The target is the transcription-repair-coupling factor of Enterococcus sp.

Target sequence: MEIDLGVDAYLPDTYVSDQRQKIEIYKRIRELESQEMLDELEDDLLDRFGEYPEEVAHLLTVGQLKMDGDRALLETMRKQQETVIFTLSKVGTKRYSVEQLFEALSETTLKAGLGVEKEKMVIRLTIPKTMSEAVWLLEIQRFVKALRQQKYLSV

Starting minibinder: SLEELARQVAELLEKYRDDLDIKEKGPPNTESLIEIAKFLAKYGGYPGIIHEAPYTDEDGEKGTLTVPFKDSPESKEFLEQLREIVAEIEKLEQ

Modelled complex:
């Protein structure tokens, strides 16, 4: 899955100064496959380096979005101007009923657009200009998590 | 014919343009009208979601047709008629 949200998501030198430790942490984020692994990573960061700055919070959020998005069969997640654009794979487009898509969209307050391009579902969430980065990251987390859950809840 | 059914789709879109606030920049070509109809018949009718259908117009230029469905009799009438046309399209494609 490809993610490009245009947020500052990295390990600052002031938080992790050792380059070898940075490389290992980035590897753990890239290899995330479960919530348990993410929780363990967060706990390890807090134990070793203390409370993390915003850039690290974004890095963890992106890690979670990639993990949940892969399971929801998303191919891409991109922010362009005031819109976050989600593209489902062809397989993912066929896996969700219309009702499941609606239920997932109801979990966010963002205005939604729905389209199909080249047999792939494209979902557009519009971000209000007044909404902070922390708030809209949370909003898209809610949507992606809800989308993943709809596969398990439907008959 | 598929061309006749596409004209029916175009006429239906025009009939409900103002009631449903349907937006487009130029008339979609025949193939695009078929794809628009199938998309809206399958995914349309959910108030609060803007349905967006990409298309190619008669001049080869690309556009997006949008339908912000409302909880209204006009939306239901539009979808019922559209689904009838799509059923005929699907019979011809068999």
């Amino acid at each position: 899955m490809e993610i490009d949200l245009g947020v500052d998501a990295y390990l600052p030198d002031t938080y992790v100064s050792d380059q070898r430790q940075k490389i290992e942490i980035y590897k753990r984020i890239r290899e995330l496959e479960s919530q348990e692994m993410l929780d363990e990573l967060e706990d390890d960061l807090l134990d070793r380096f203390g409370e993390y700055p915003e850039e690290v919070a974004h890095l963890l959020t992106v890690g979670q979005l990639k993990m949940d998005g892969d399971r929801a069969l998303l191919e891409t997640m991109r922010k362009q101007q005031e819109t976050v654009i989600f593209t489902l794979s062809k397989v993912g487009t066929k896996r969700y009923s219309v009702e499941q898509l609606f239920e997932a969209l109801s979990e966010t307050t963002l205005k939604a657009g729905l389209g199909v391009e080249k047999e792939k579902m494209v979902i557009r969430l519009t971000i209000p200009k007044t909404m902070s980065e922390a708030v809209w990251l949370l909003e898209i987390q809610r949507f992606v998590k809800a989308l993943r859950q709809q596969k398990y809840l439907s008959v | 014919s598929l061309e006749e059914l596409a004209r029916q789709v175009a006429e239906l879109l025009e009939k409900y343009r103002d009631d449903l606030d349907i937006k487009e920049k130029g008339p979609p070509n025949t193939e695009s009208l078929i794809e628009i109809a199938k998309f809206l018949a399958k995914y349309g009718g959910y108030p609060g979601i803007i349905h967006e259908a990409p298309y190619t117009d008669e001049d080869g230029e690309k556009g997006t047709l949008t339908v912000p469905f409302k909880d209204s009799p006009e939306s239901k009438e539009f979808l019922e008629q559209l689904r009838e046309i799509v059923a005929e399209i699907e019979k011809l494609e068999q």

All structures and binding changes described here are predictions of a computational model, not experimental observations.

## Variant 1: F39Y/P47L

The starting design is the first incumbent, and since it cannot be placed reliably on the target, its residues have no assignable contacts. F39Y adds a hydroxyl to an aromatic ring in the binder's helix 2, and P47L replaces a loop proline. The pair is expected to reduce affinity. The binding mode remains uncertain, and neither mutation can be singled out.

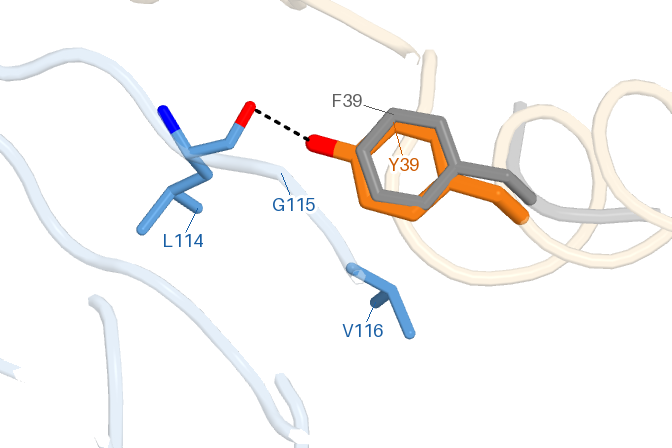
F39Y near target L114, G115 and V116, with the old side chain gray, the new one orange and target residues blue. Dashes in these pictures mark polar contacts in a single prediction; only those that persist from model to model count as bonds in the text.

## Variant 2: F39R/I49L

Here F39 becomes a positively charged arginine and the loop residue I49 becomes its isomer, leucine; neither has known partners. The combination is predicted to be deleterious. Arginine is the more drastic substitution, but no dependable complex emerges to explain the result.

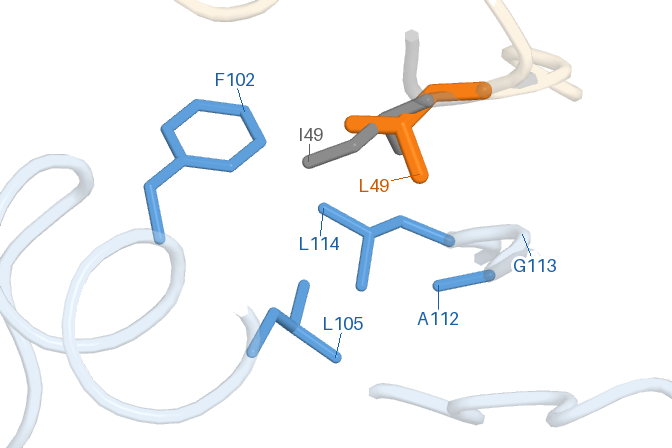
I49L with target F102, L105, A112, G113 and L114.

## Variant 3: P54T

P54, also without defined contacts, lies in the binder's strand 2, where threonine would supply a backbone NH and a hydroxyl. The mutation is predicted to be neutral. Placement is still unresolved, and the starting design remains the incumbent.

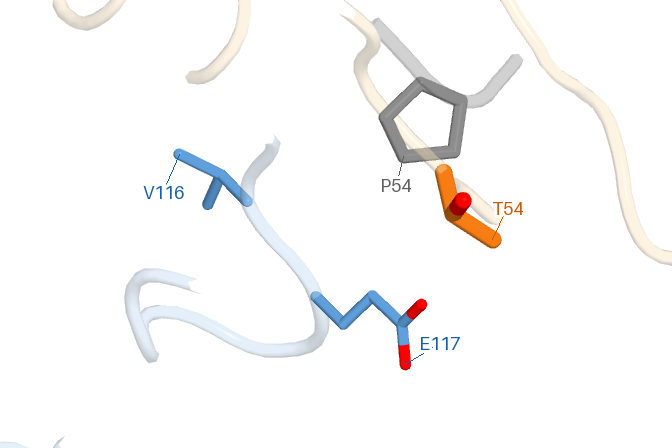
P54T beside target V116 and E117.

## Variant 4: F39L/E52L

Leucine replaces both the aromatic F39 and the acidic E52 of strand 2, whose partners are undetermined. This variant is predicted to weaken binding. It has no reliable orientation on the target, so the cause is unclear.

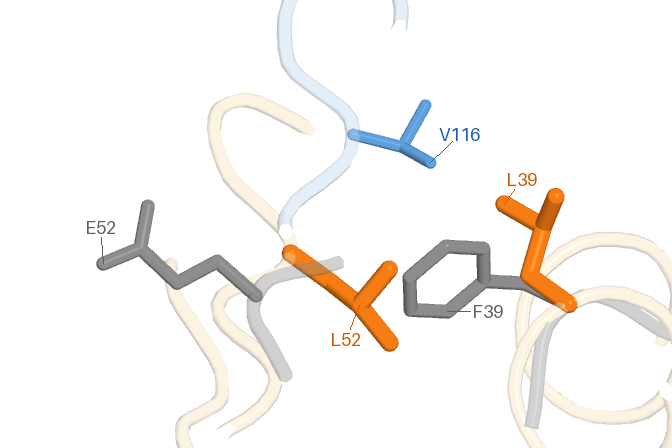
E52L and F39L with target V116, the old binder superimposed on the new pose.

## Variant 5: F39A/E52Q

At the same two positions, alanine removes the ring and glutamine removes the charge while preserving size. Affinity is expected to fall, and there is no trustworthy interface to interpret.

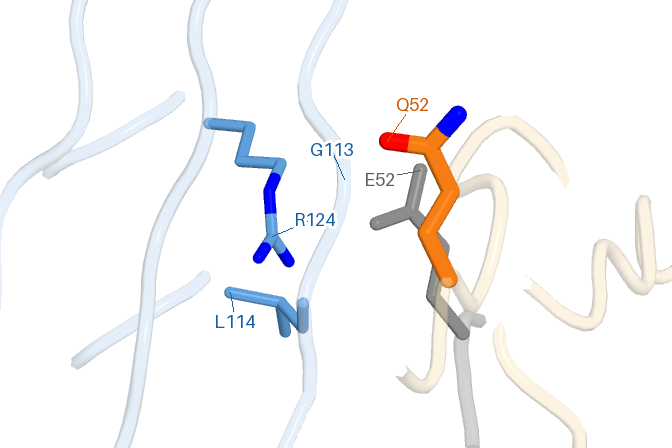
E52Q with target G113, L114 and R124.

## Variant 6: F39L/E52D

F39L now accompanies E52D, which keeps the negative charge on a shorter side chain. The model predicts weaker binding, with placement still uncertain. Three different residues at position 52 have given similar outcomes, casting suspicion on the shared loss of F39.

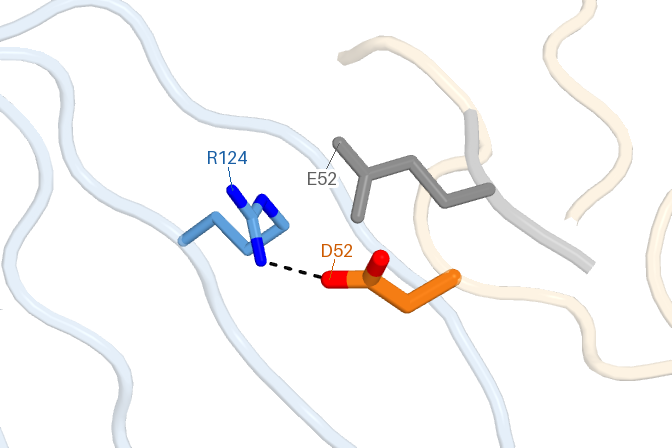
E52D and target R124, with the old binder overlaid on the new pose.

## Variant 7: F39A

This variant trims F39 to a methyl group and changes nothing else. It is predicted to be deleterious. Although no contacts can be assigned, the isolated mutation shows that the phenylalanine matters to the prediction, perhaps as a hydrophobic surface for binding or for supporting the fold. The starting design is retained.

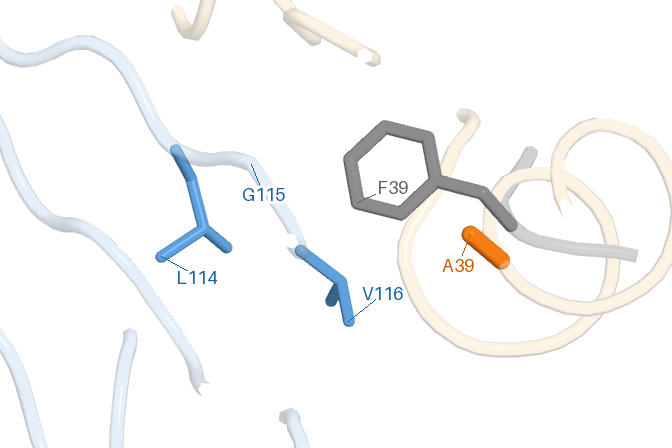
F39A near target L114, G115 and V116.

## Variant 8: A53N

A53, a small strand 2 residue with no established partner, becomes asparagine. The mutation is expected to enhance affinity greatly, and this variant becomes the incumbent.

A well-defined complex now appears. Binder N53 rests against target G115 and hydrogen bonds to the backbone of V116. Glycine leaves the target's strand accessible, and a short amide can reach main-chain polar groups that a methyl cannot satisfy. This bond plausibly fixes the alignment of the binder's strand along the target's.

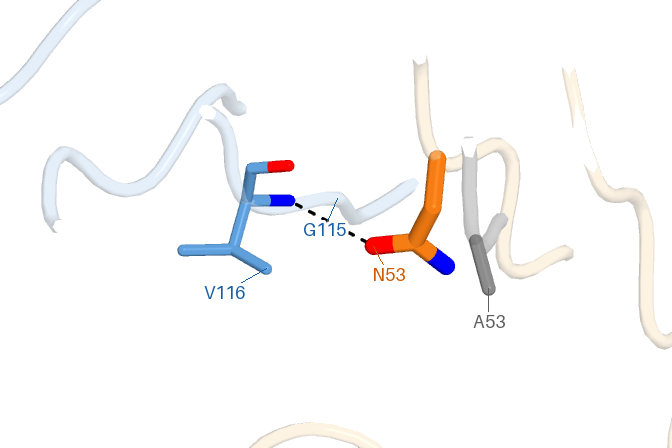
A53N with target G115 and V116.

## Variant 9: Y43L/I49L

Binder Y43, in helix 2, hydrogen bonds to the backbone of target Y96 and packs against V98, L101 and M121. Binder I49 touches target F102 and L114. Changing both to leucine is predicted to weaken binding substantially.

L43 still reaches V98 and L101 but loses M121 and the hydrogen bond, while L49 keeps F102 and exchanges L114 for A112. Binder K42 also parts from target V98, and binder H51 from target L114. Shape, beyond hydrophobicity alone, seems to matter in this patch, although the effects of the two mutations cannot be separated.

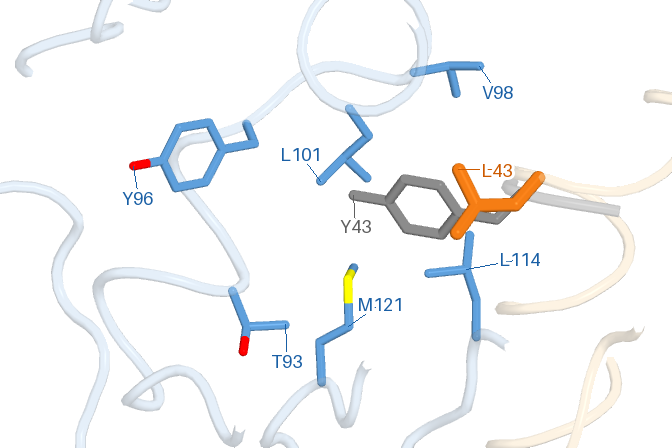
Y43L among target T93, Y96, V98, L101, L114 and M121.

## Variant 10: E35K/N53A

Binder E35, in helix 2, lies against target V116 and K118 and hydrogen bonds to the backbone of K118 and E119. E35K reverses its charge, while N53A removes the amide bonded to target V116. A large reduction in affinity is expected.

The complex is no longer well defined. Reverting N53 could account for this by itself. Lysine also cannot accept hydrogen bonds from backbone NH groups as glutamate can, but its own cost is unknown.

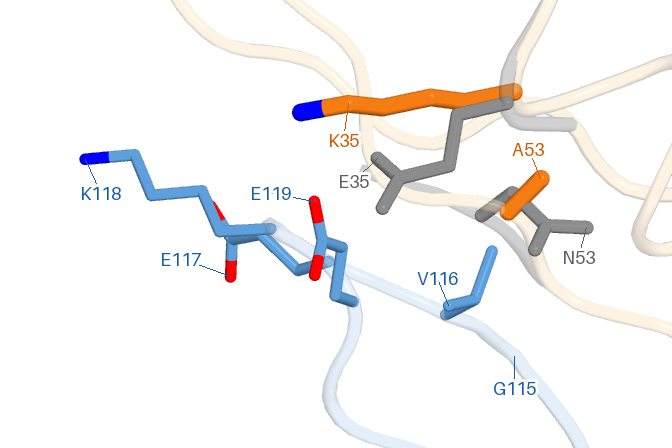
E35K and N53A with target G115, V116, E117, K118 and E119, the variant superimposed on the earlier design's pose.

## Variant 11: I50E/P54T

Both mutations lie in strand 2, where binder I50 forms a main-chain hydrogen bond with target L114 and binder P54 leans on target E117. The pair is predicted to be beneficial and is carried forward in the new incumbent.

E50 preserves the main-chain bond, which needs no particular side chain. T54 stays against E117 and now hydrogen bonds to it, an attractive explanation because proline has no donor. P54T was predicted to be neutral in the starting design, so it may help only once the strand is positioned, or the gain may come from I50E.

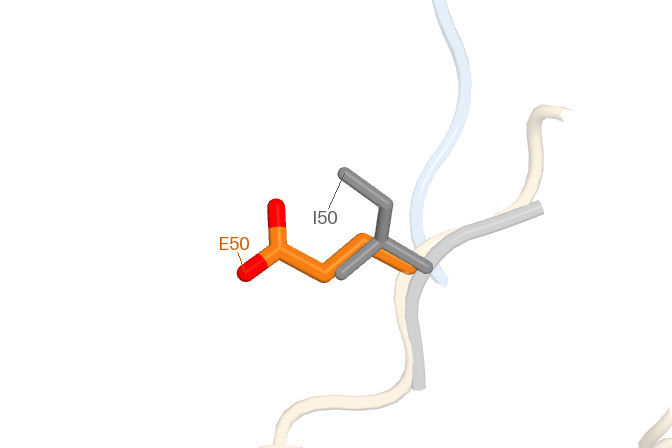
I50E, with no target residue close enough to be drawn.

## Variant 12: Y46L/N53V

The binder's loop residue Y46 contacts target F102, and binder N53 bonds to the backbone of target V116. Replacing them with leucine and valine is expected to reduce affinity sharply.

L46 touches V98 instead of F102, and V53 packs against V116 without the hydrogen bond. Binder E50 gains a main-chain bond to target A112, but binder F39, I49 and H51 lose target M121, F102 and L114, respectively. Removing an aromatic contact and a polar anchor together probably loosens the surrounding packing.

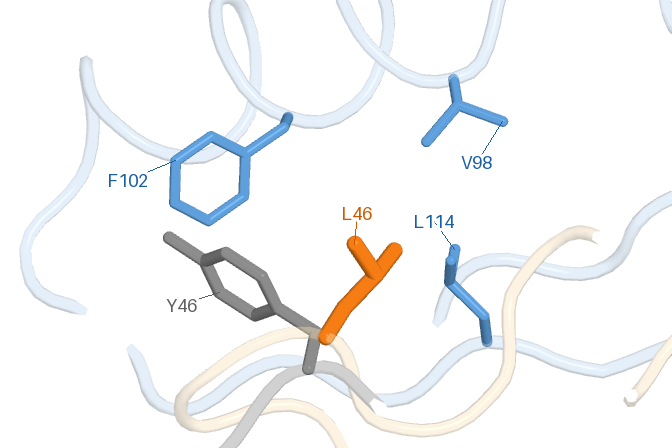
Y46L with target V98, F102 and L114.

## Variant 13: E35H/Y43M

Histidine replaces binder E35, which touches target V116 and bonds to the K118–E119 backbone. Methionine replaces binder Y43, which in this incumbent contacts target V98, L101 and M121. The result is predicted to be strongly deleterious.

H35 lies against K118 and E119 without hydrogen bonding, and M43, like leucine before it, misses M121. Binder K42 moves from target V98 to the Y96 backbone, and binder N53 and T54 gain contacts with target V116. However, binder H51 leaves target L114, and binder E52 loses its salt bridge to target R124. The new contacts apparently cannot compensate for losing the carboxylate and the ring together.

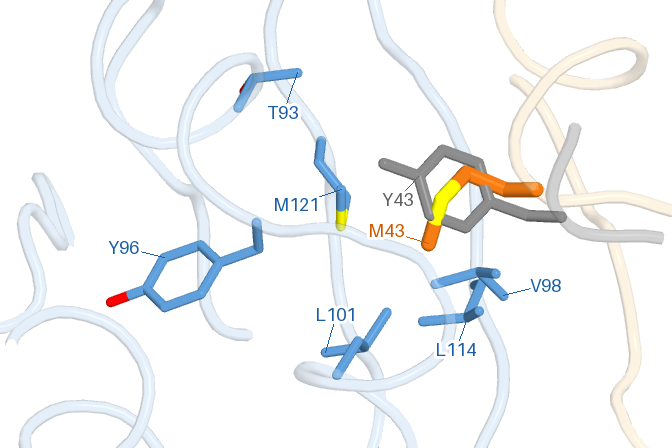
Y43M among target T93, Y96, V98, L101, L114 and M121.

## Variant 14: S32D/E52L

Binder S32, in helix 2, has no persistent target contact. Binder E52 packs against target R124, forms a salt bridge with it, and uses its own backbone to bond to R124 and the L114 main chain. S32D/E52L is predicted to strengthen binding and becomes the incumbent.

D32 only grazes target K118, though their opposite charges may help. L52 gives up the side-chain interactions with R124 but keeps the backbone bonds, and binder E50 gains a main-chain bond to target A112. Extended strand pairing may outweigh the salt bridge, but neither mutation can be credited alone. The predicted loss in variant 4, which also carried E52L, may thus have come from F39L.

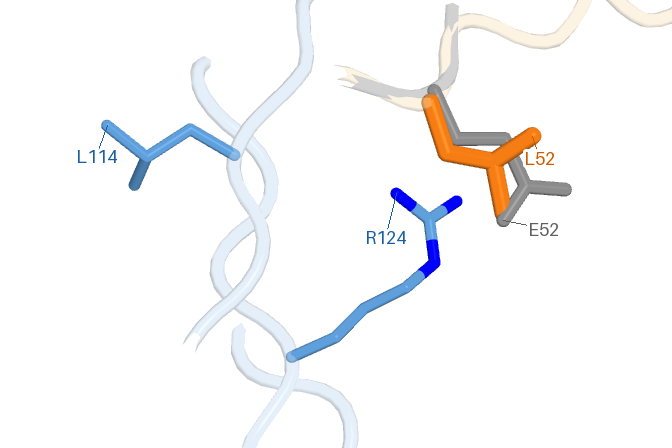
E52L with target L114 and R124.

## Variant 15: Y43E

Binder Y43 sits against target V98, L101 and M121 and bonds to the Y96 backbone. Substituting glutamate is predicted to weaken binding severely. The binder can no longer be placed reliably, probably because a charge is costly to bury among nonpolar side chains and glutamate lacks the ring's packing surface. The incumbent stands.

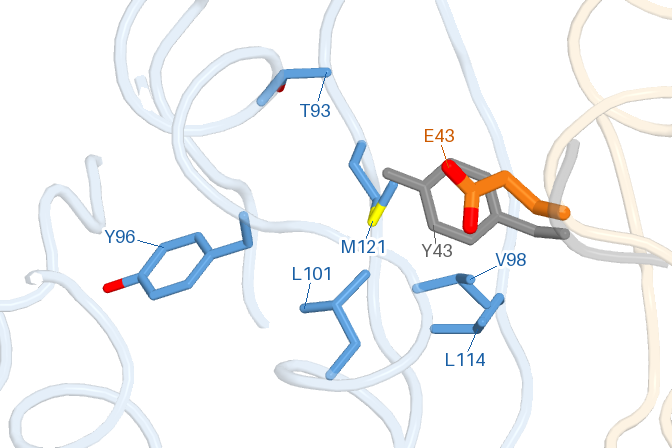
Y43E among target T93, Y96, V98, L101, L114 and M121.

## The resulting design

Variant 14 is the best overall, carrying S32D, I50E, E52L, A53N and P54T. Its interface is modelled with confidence, and its predicted binding is far stronger than that of the starting design.

Final sequence: SLEELARQVAELLEKYRDDLDIKEKGPPNTEDLIEIAKFLAKYGGYPGIEHLNTYTDEDGEKGTLTVPFKDSPESKEFLEQLREIVAEIEKLEQ

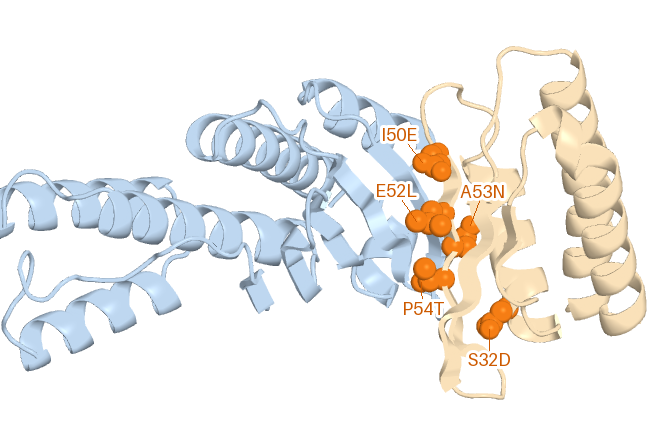
The final complex, with the target pale blue, the binder pale orange and side chains that differ from the start as orange spheres.

## What the target asks of a binder

The predictions favor a binder strand running along target A112 to E117. Binder positions 50 and 52 contribute backbone hydrogen bonds and can accommodate different side chains, so the salt bridge to target R124 appears dispensable. Position 53 favors asparagine, whose bond to the target's V116 backbone accompanies the largest predicted gain, and threonine at 54 offers a donor to target E117.

Beside this strand, the predictions favor large nonpolar surfaces. Binder F39 covers target L114, G115, V116 and M121; binder Y43 meets target V98, L101 and M121; and binder Y46 and I49 reach target F102. Binder K42 and H51 add packing against target V98 and L114, respectively, while glutamate at 35 engages the backbone of the target's K118–E119 loop.

The clearest things to avoid are alanine at 39 or 53 and a negative charge at 43. Other replacements of F39 and Y43, and those of E35, Y46 and I49, are also disfavored by the predictions, although that evidence comes only from paired mutations.